# Nanobody mutations against ribonuclease VapC

Target, ribonuclease VapC from Verrucomicrobiota: MRFLPDVNVLFPLMVSRHAHRSAALEWFDGRNEGQVAICRLTKLGVLRLLCTPQIMGADVLTPKAAIEAFGALEDDERIVFAAEPEGVDDVLKRFVARCATTPNLWSDAYLAAFAKQAGLKLVSFDRGFAKFPGWEFIRLEG

Starting nanobody, numbered sequentially along the chain: QVQLVETGGGLVQPGGSLRLSCTASGFTFPIIVMTWYRQAPGKQRELVAVILTSLGSTNYTDSVRGRFTISRDNTKNMVYLQMNSLKPEDTAVYYCNVNDDDSWGQGTQVTVSS

Predicted complex (target, then binder):
Amino acid sequence: MRFLPDVNVLFPLMVSRHAHRSAALEWFDGRNEGQVAICRLTKLGVLRLLCTPQIMGADVLTPKAAIEAFGALEDDERIVFAAEPEGVDDVLKRFVARCATTPNLWSDAYLAAFAKQAGLKLVSFDRGFAKFPGWEFIRLEG
Amino acid sequence: QVQLVETGGGLVQPGGSLRLSCTASGFTFPIIVMTWYRQAPGKQRELVAVILTSLGSTNYTDSVRGRFTISRDNTKNMVYLQMNSLKPEDTAVYYCNVNDDDSWGQGTQVTVSS
């Protein structure tokens, strides 16, 4: 059984001053070897936030430091990289067919389609993923 | 200004061990990532080990994985590199860094030779 945490779960694991840090750590502490998947989209999303001054303030990282910090996360025994599974595009099209346009529609729908096709449980603080029925979603609170 | 002081280098025989220490001071930001690099004569500085301070998660270059251990003192701004099963290929000047800051210390020489 494997999980696909969204950027808003992964990013708090990497920084000490995030409101979601305690809840994200509690969830992550309960994971066993190989259970937590990182995909290309979530990796790039976290790297972007680590390098964004508006998000990080004085703690903003250079791209080199962000790659180094993320590399340490990726080497955690609980974490595995998941390549994009077959059929994601078809599922993504079905998920968005009845959705209203939002700023995050496409990234959210892609991540949900990825999780469905990989047999992963999507984990997020954002309840917006519940609109994609027919697969497993875990919402963290905190 | 960030100041980095590396200590613990020396001459050891192959198969030996050393423990490097780094003290970081003069920074005004939280340290998110701490790293060890090394530079052999005529080569570029290369990454050796990384620690993510928030989780204590680590990463290593392949040539040292299983032999070196990076760690930190959570109550001090110190990072360590425990080096076991040393090989002649590990001979280099070792440097630490925090958050990929532009400041560098003098480094500490490690020489592995019979």
């Amino acid at each position: 059984m494997r999980f696909l945490p969204d950027v808003n779960v992964l990013f708090p694991l990497m920084v000490s001053r995030h409101a979601h840090r305690s809840a994200a750590l509690e969830w992550f502490d309960g994971r066993n070897e190989g259970q937590v998947a990182i995909c290309r989209l979530t990796k790039l999303g976290v790297l972007r936030l680590l390098c964004t001054p508006q998000i990080m303030g004085a703690d903003v990282l250079t791209p080199k430091a962000a790659i180094e910090a993320f590399g340490a996360l990726e080497d955690d025994e609980r974490i595995v990289f998941a390549a994009e599974p077959e059929g994601v595009d078809d599922v993504l099209k079905r998920f968005v067919a009845r959705c209203a346009t939002t700023p995050n529609l496409w990234s959210d729908a892609y991540l949900a389609a990825f999780a469905k096709q990989a047999g992963l449980k999507l984990v997020s603080f954002d309840r917006g993923f519940a609109k994609f029925p027919g697969w497993e979603f875990i919402r963290l609170e905190g | 200004q960030v100041q980095l002081v590396e200590t613990g280098g020396g001459l050891v025989q192959p198969g030996g061990s050393l423990r490097l220490s780094c003290t970081a001071s003069g920074f005004t930001f939280p340290i998110i990532v701490m790293t060890w690099y090394r530079q052999a004569p005529g080569k570029q500085r290369e990454l050796v080990a990384v620690i993510l301070t928030s989780l204590g998660s680590t990463n290593y270059t392949d040539s040292v994985r299983g032999r070196f251990t990076i760690s930190r003192d959570n109550t001090k701004n110190m990072v360590y590199l425990q080096m076991n099963s040393l090989k002649p290929e590990d001979t280099a000047v070792y440097y630490c860094n925090v958050n990929d800051d532009d400041s560098w210390g003098q480094g500490t020489q490690v020489t592995v030779s019979s």

None of these binders was made or tested, and all structures and binding effects are predictions.

1. The mutant p.Ile32Tyr + p.Leu52Ile + p.Asn59Ala ranked far lower than the starting design, which remained the template. Originally, binder Ile32 lay against target Leu61, binder Leu52 against target Met14 and Leu73, and binder Asn59 against target Gly71 and Asp75. The mutant could not be placed reliably, so its contacts were unknown.

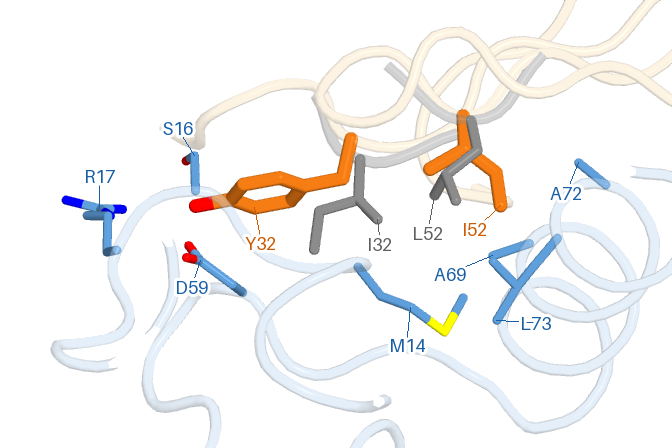
Mutations p.Ile32Tyr + p.Leu52Ile are overlaid on the template's pose near target Met14 and Leu73, with old side chains gray, new ones orange and target residues blue. These views use one predicted model apiece and draw its polar contacts as dashes; some don't hold up in repeat predictions, and the text doesn't count them.

2. Combining p.Ile32Val + p.Ser54Arg was predicted to be very harmful. Ser54, in the binder's CDR2 loop, had hydrogen-bonded to the backbone of target Leu13 and Met14 and, through its own backbone, to target Arg21. No dependable binding mode emerged, though a positive charge might have been unwelcome beside that target arginine.

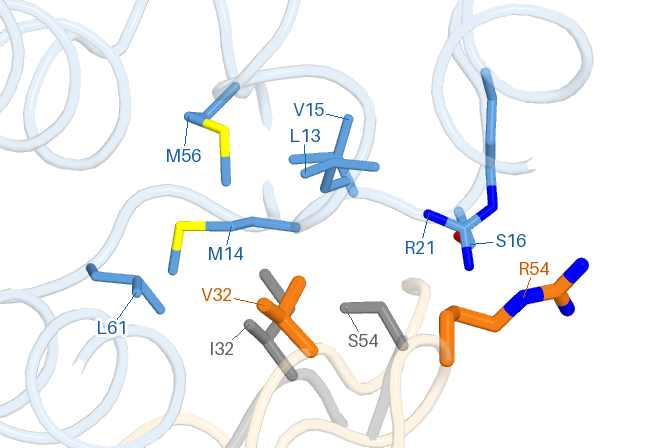
Mutations p.Ile32Val + p.Ser54Arg appear with target Leu13, Met14, Arg21 and Leu61.

3. With p.Ser54Gln + p.Asp100Thr, the design ranked lower. Besides the serine, it gave up a CDR3 aspartate that had formed a salt bridge with target Lys64 and a hydrogen bond with target Thr62. The modelled complex was too uncertain to show what replaced these bonds.

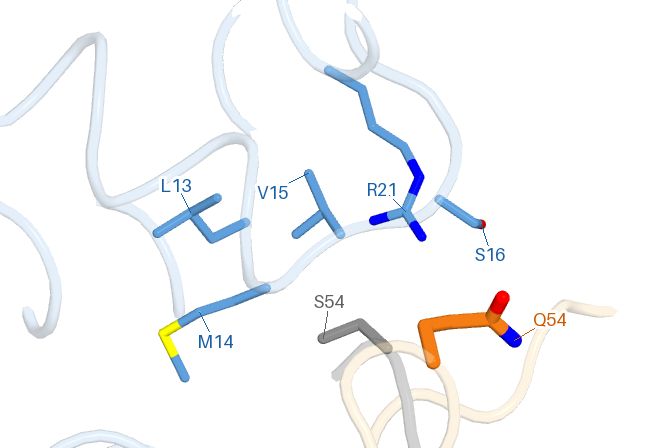
Mutation p.Ser54Gln is shown beside target Leu13, Met14 and Arg21.

4. The pair p.Phe29Gly + p.Pro30Glu ranked far higher and became the template. In CDR1, Pro30 had rested on target Arg17 and Asp59. The glutamate lay against target Val15 and Ser16 and hydrogen-bonded to the latter's side chain and backbone. Its own backbone bonded to target Asp59, despite the neighbouring negative charges. Binder position 29 only grazed the target before and after, and binder Leu47 lost contact with target Glu68. The added bonds or a more flexible loop may have explained the gain, but neither mutation was isolated.

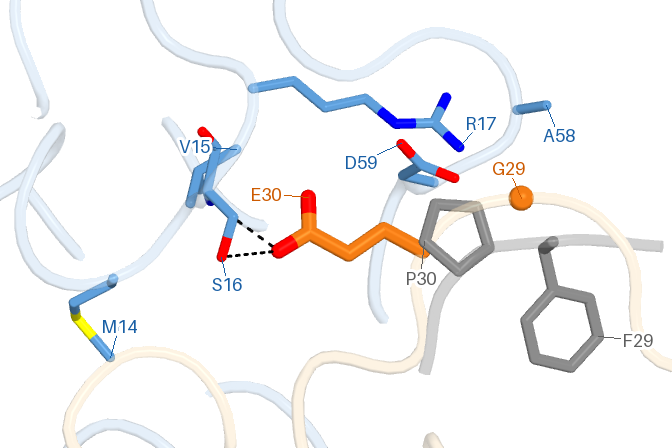
Mutations p.Phe29Gly + p.Pro30Glu are drawn with target Val15, Ser16, Arg17 and Asp59.

5. Introducing p.Glu30His + p.Ser57Gly + p.Asn99Ser was predicted to be strongly harmful. The histidine bonded to target Asp59 but no longer engaged target Val15 or Ser16. The glycine lost a hydrogen bond to target Asp76, and the new serine only brushed target Leu61, where asparagine had packed. Thinner contact in all three loops plausibly outweighed new packing by binder Ile32 on target Met56 and Asp59.

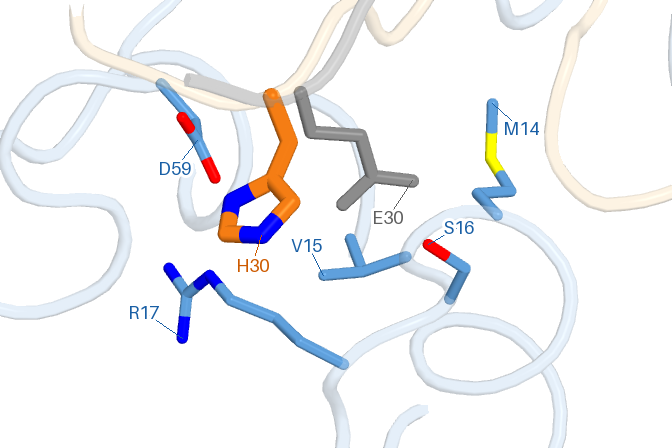
Mutation p.Glu30His appears near target Val15, Ser16 and Asp59.

6. The mutant p.Ile32Tyr + p.Leu52Phe + p.Ser54Tyr ranked far lower. Three aromatic rings replaced smaller side chains that had met target Leu61, Met14 and Leu73. Crowding was possible, but no trustworthy arrangement was available to confirm it.

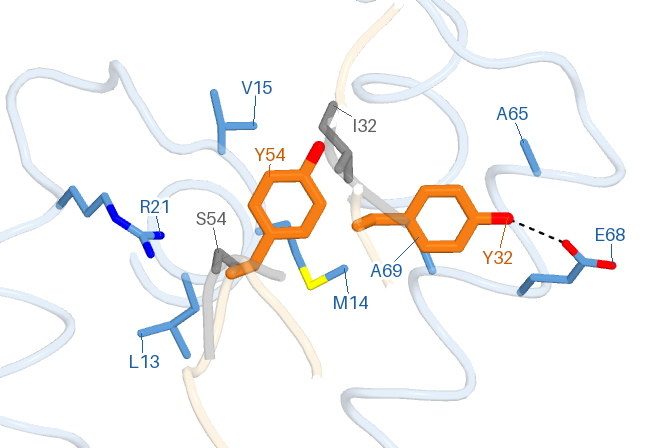
Mutations p.Ile32Tyr + p.Ser54Tyr are shown with target Leu13, Met14, Glu68 and Ala69.

7. Together, p.Ile32Pro + p.Leu52Thr + p.Ser57Ala were predicted to be very harmful. They shortened two hydrophobic side chains facing target Leu61, Met14 and Leu73, and removed the hydroxyl that had bonded to target Asp76. Lost packing may have contributed, although the mutant's position was unresolved.

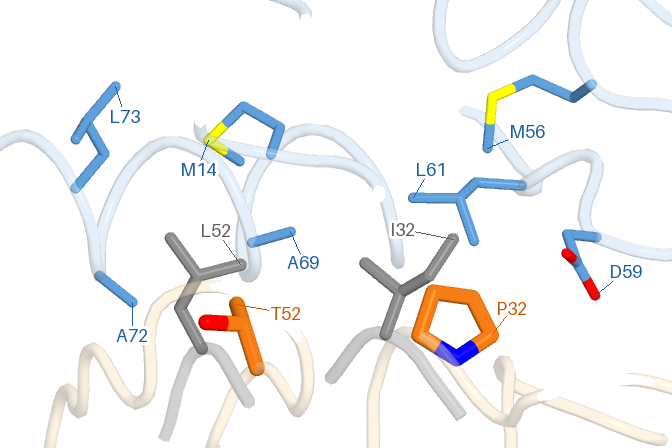
Mutations p.Ile32Pro + p.Leu52Thr appear among target Met14, Leu61 and Leu73.

8. The pair p.Ser57Thr + p.Asp102Glu was predicted to be harmless, ranking about level with the template, and was not kept. The threonine hydrogen-bonded to the backbone of target Ala72 and leaned on target Asp76, the serine's former partner, in an apparently even trade. Neither acid at binder position 102 made lasting contact with the target.

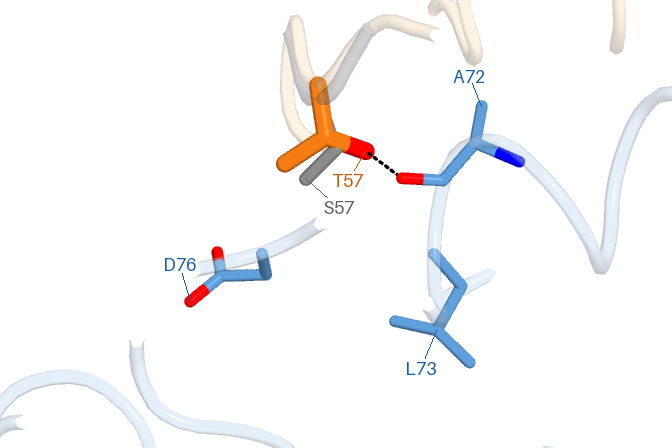
Mutation p.Ser57Thr is drawn beside target Ala72, Leu73 and Asp76.

9. Carrying p.Glu30Lys + p.Ser54Arg + p.Thr58Ser, the design ranked far lower. Binder Thr58 had been peripheral, whereas the other two positions had hydrogen-bonded along the target stretch from Leu13 to Ser16. Two new positive charges near target Arg17 and Arg21 might have been repelled, but the modelled complex was unreliable.

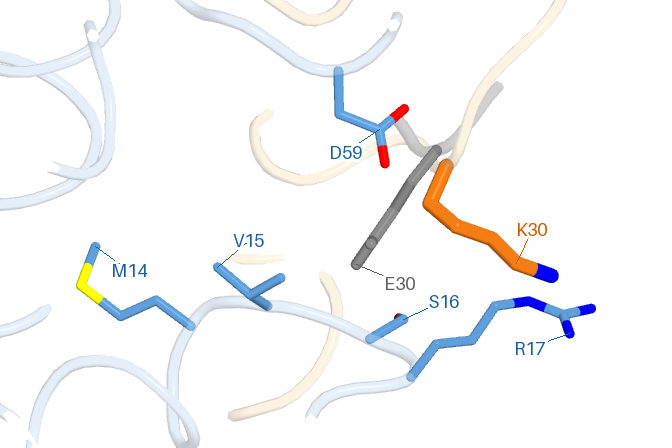
Mutation p.Glu30Lys is shown with target Ser16, Arg17 and Asp59.

10. The combination p.Ser54Gly + p.Thr58Asn + p.Asn59Val was predicted to be strongly harmful. The glycine kept the backbone bond to target Arg21 but lost the bonds to target Leu13 and Met14. The valine touched target Ala72 and Asp75 but no longer Gly71, and binder position 58 stayed marginal. Binder Arg65 also lost its salt bridge to target Asp75, and binder Asp100 its bond to target Thr62, suggesting a cumulative cost.

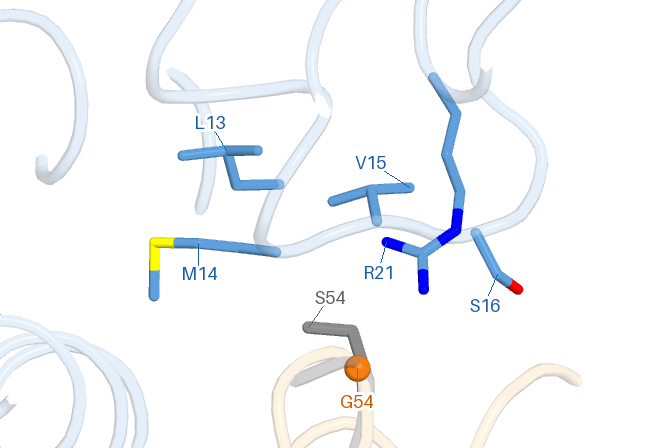
Mutation p.Ser54Gly appears beside target Leu13, Met14 and Arg21.

11. With p.Leu52Asp + p.Leu55Phe, the nanobody ranked far lower. Binder Leu52 had sat against target Met14 and Leu73, and binder Leu55 against target Phe28. Burying a carboxylate among such nonpolar groups would probably be costly, though no convincing placement was found and the phenylalanine could also have contributed.

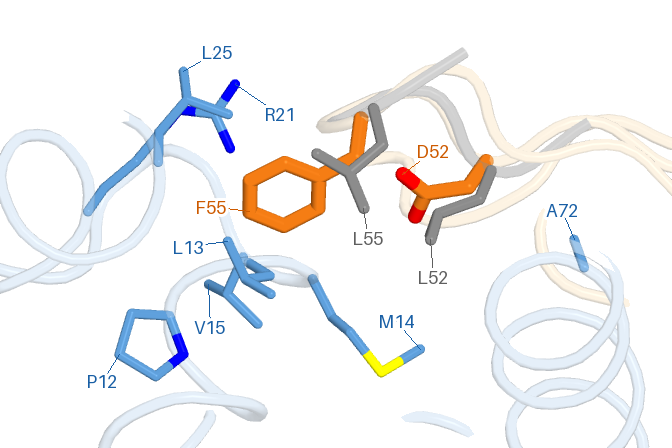
Mutations p.Leu52Asp + p.Leu55Phe are overlaid on the template's pose near target Leu13, Met14 and Leu25.

12. The mutant p.Ser54Tyr + p.Thr58Lys + p.Asn59Phe ranked far lower. The tyrosine exchanged serine's hydrogen bonds for packing on target Val15 and Ser16, while binder Glu30 lost its bond to the backbone of that same Ser16. The lysine scarcely reached the target, and the phenylalanine met target Ala72 and Asp75 but lost Gly71. Competition between the tyrosine and glutamate was one possible cause, and a nonpolar ring beside an aspartate was another.

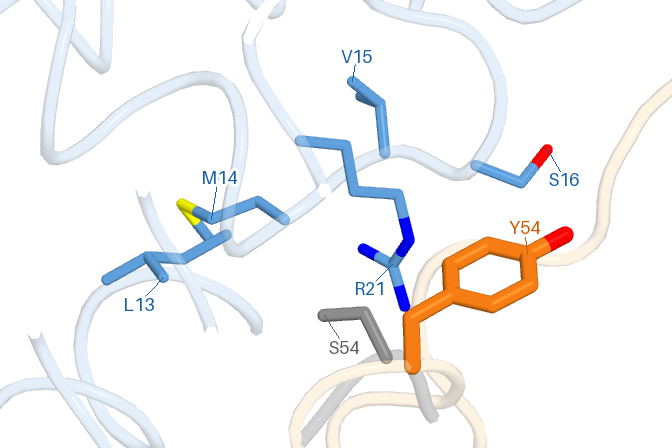
Mutation p.Ser54Tyr is drawn with target Val15, Ser16 and Arg21.

13. Making p.Val50Asn + p.Leu52Ile + p.Ser54Val was predicted to be very harmful. Binder Val50 had rested on target Glu68, and the other two positions on target Met14. The mutant had no well-defined position, so contacts could not explain the result.

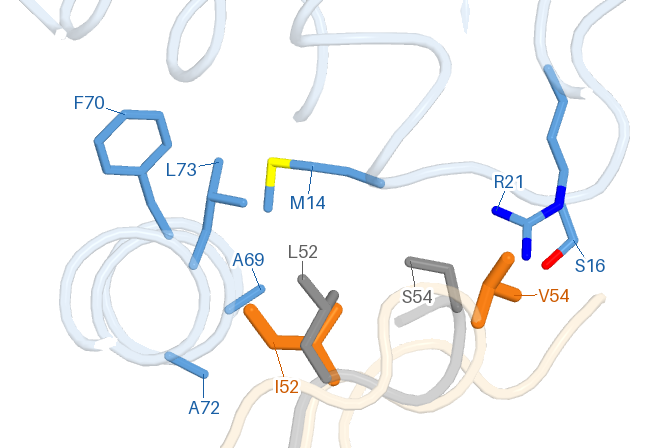
Mutations p.Leu52Ile + p.Ser54Val are overlaid on the template's pose near target Met14, Arg21 and Leu73.

14. The design bearing p.Gly29Glu + p.Glu30Gln + p.Ser54Arg ranked far lower. It lost a flexible glycine, neutralized the side chain that had bonded to target Ser16, and again put arginine at a site near target Arg21. As with the earlier mutants carrying that arginine, its binding geometry was uncertain.

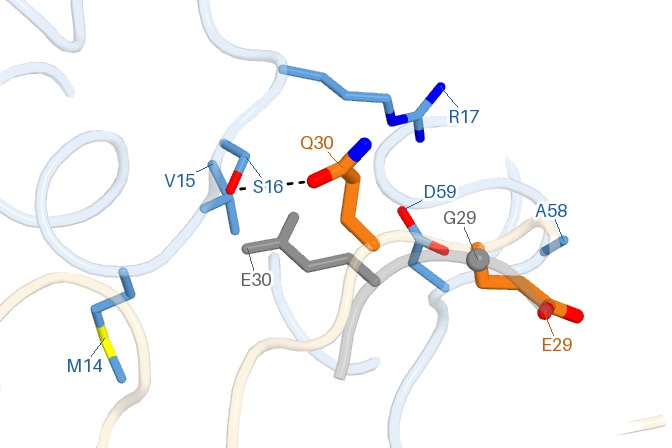
Mutations p.Gly29Glu + p.Glu30Gln appear with target Ser16, Arg17 and Asp59.

15. In CDR3, p.Asp100Gly + p.Asp101Val + p.Asp102Glu were predicted to be helpful, and this mutant became the template. The glycine gave up aspartate's bonds to target Thr62 and Lys64, but also removed a negative charge close to target Glu68. Binder positions 101 and 102 made no persistent target contact before or after. Elsewhere, binder Glu30 gained a bond to the backbone of target Arg17 and binder Leu47 regained target Glu68, while binder Tyr37 lost its bond to target Lys64. Reduced repulsion may have let the interface resettle.

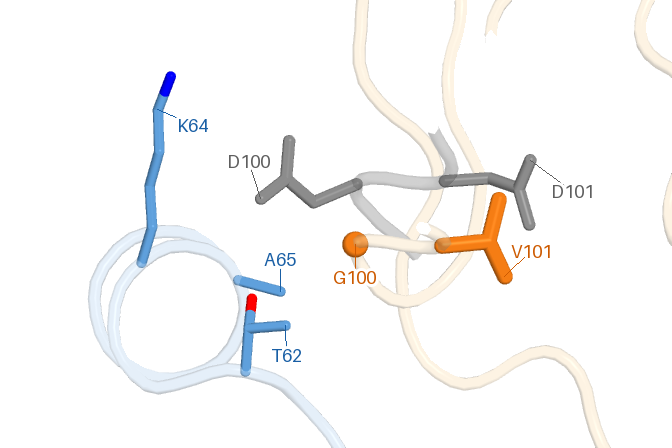
Mutations p.Asp100Gly + p.Asp101Val are shown with target Thr62, Lys64 and Ala65.

16. The mutant p.Glu30Ile + p.Ser54Tyr + p.Ser57Phe ranked higher and became the template. The isoleucine lost glutamate's side-chain bonds but packed against target Arg17 and kept the backbone bond to target Asp59, now without like charges meeting. The tyrosine traded serine's bonds for contact with target Leu13, Val15, Ser16 and Arg21. The phenylalanine spread across target Phe28, Ala72, Leu73 and Asp76, where serine had touched only Ala72. Broader packing probably compensated for the lost bonds. The same tyrosine had appeared in two much lower-ranked mutants alongside binder Glu30, so its value may have depended on its neighbours.

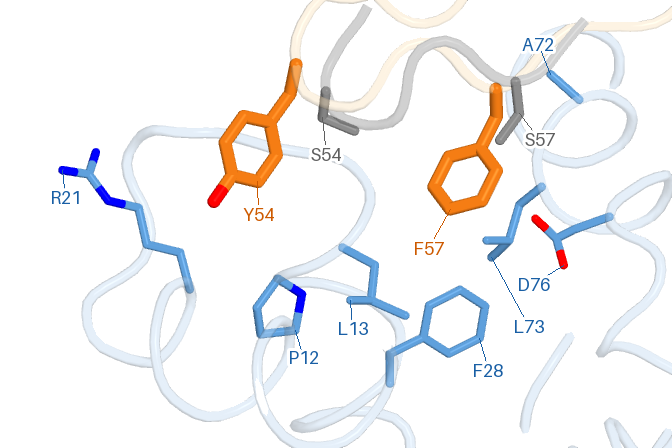
Mutations p.Ser54Tyr + p.Ser57Phe are drawn among target Leu13, Arg21, Phe28 and Leu73.

Mutant 16 was the best design overall and ranked far higher than the start. It carried p.Phe29Gly + p.Pro30Ile + p.Ser54Tyr + p.Ser57Phe + p.Asp100Gly + p.Asp101Val + p.Asp102Glu, and its interface was predicted with confidence.

Final sequence: QVQLVETGGGLVQPGGSLRLSCTASGFTGIIIVMTWYRQAPGKQRELVAVILTYLGFTNYTDSVRGRFTISRDNTKNMVYLQMNSLKPEDTAVYYCNVNGVESWGQGTQVTVSS

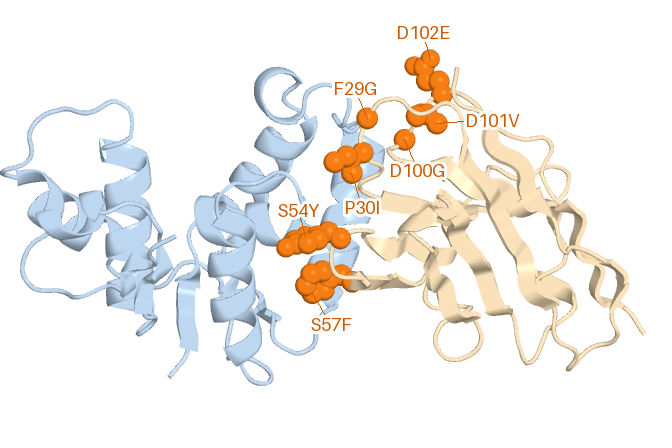
The final complex shows the target in pale blue and the binder in pale orange, with side chains that differ from the start as orange spheres.

The predictions favored a largely hydrophobic CDR2: Leu52 on target Met14, Ala69 and Ala72, Leu55 on target Leu13 and Leu25, and the rings of Tyr54 and Phe57 extending the contact. In CDR1 they favored Gly29, Ile30 with its backbone bond to target Asp59, and Ile32 against target Val15, Met56 and Leu61. Polar partners met the acidic target helix, with binder Tyr37 at target Glu68 and binder Asn59 and Arg65 at target Asp75, alongside a less acidic CDR3. They disfavored every mutant that replaced binder Ile32, Leu52 or Asn59, or put arginine at binder position 54. Because mutations always came in groups, these preferences applied to combinations, and no single residue's effect was established.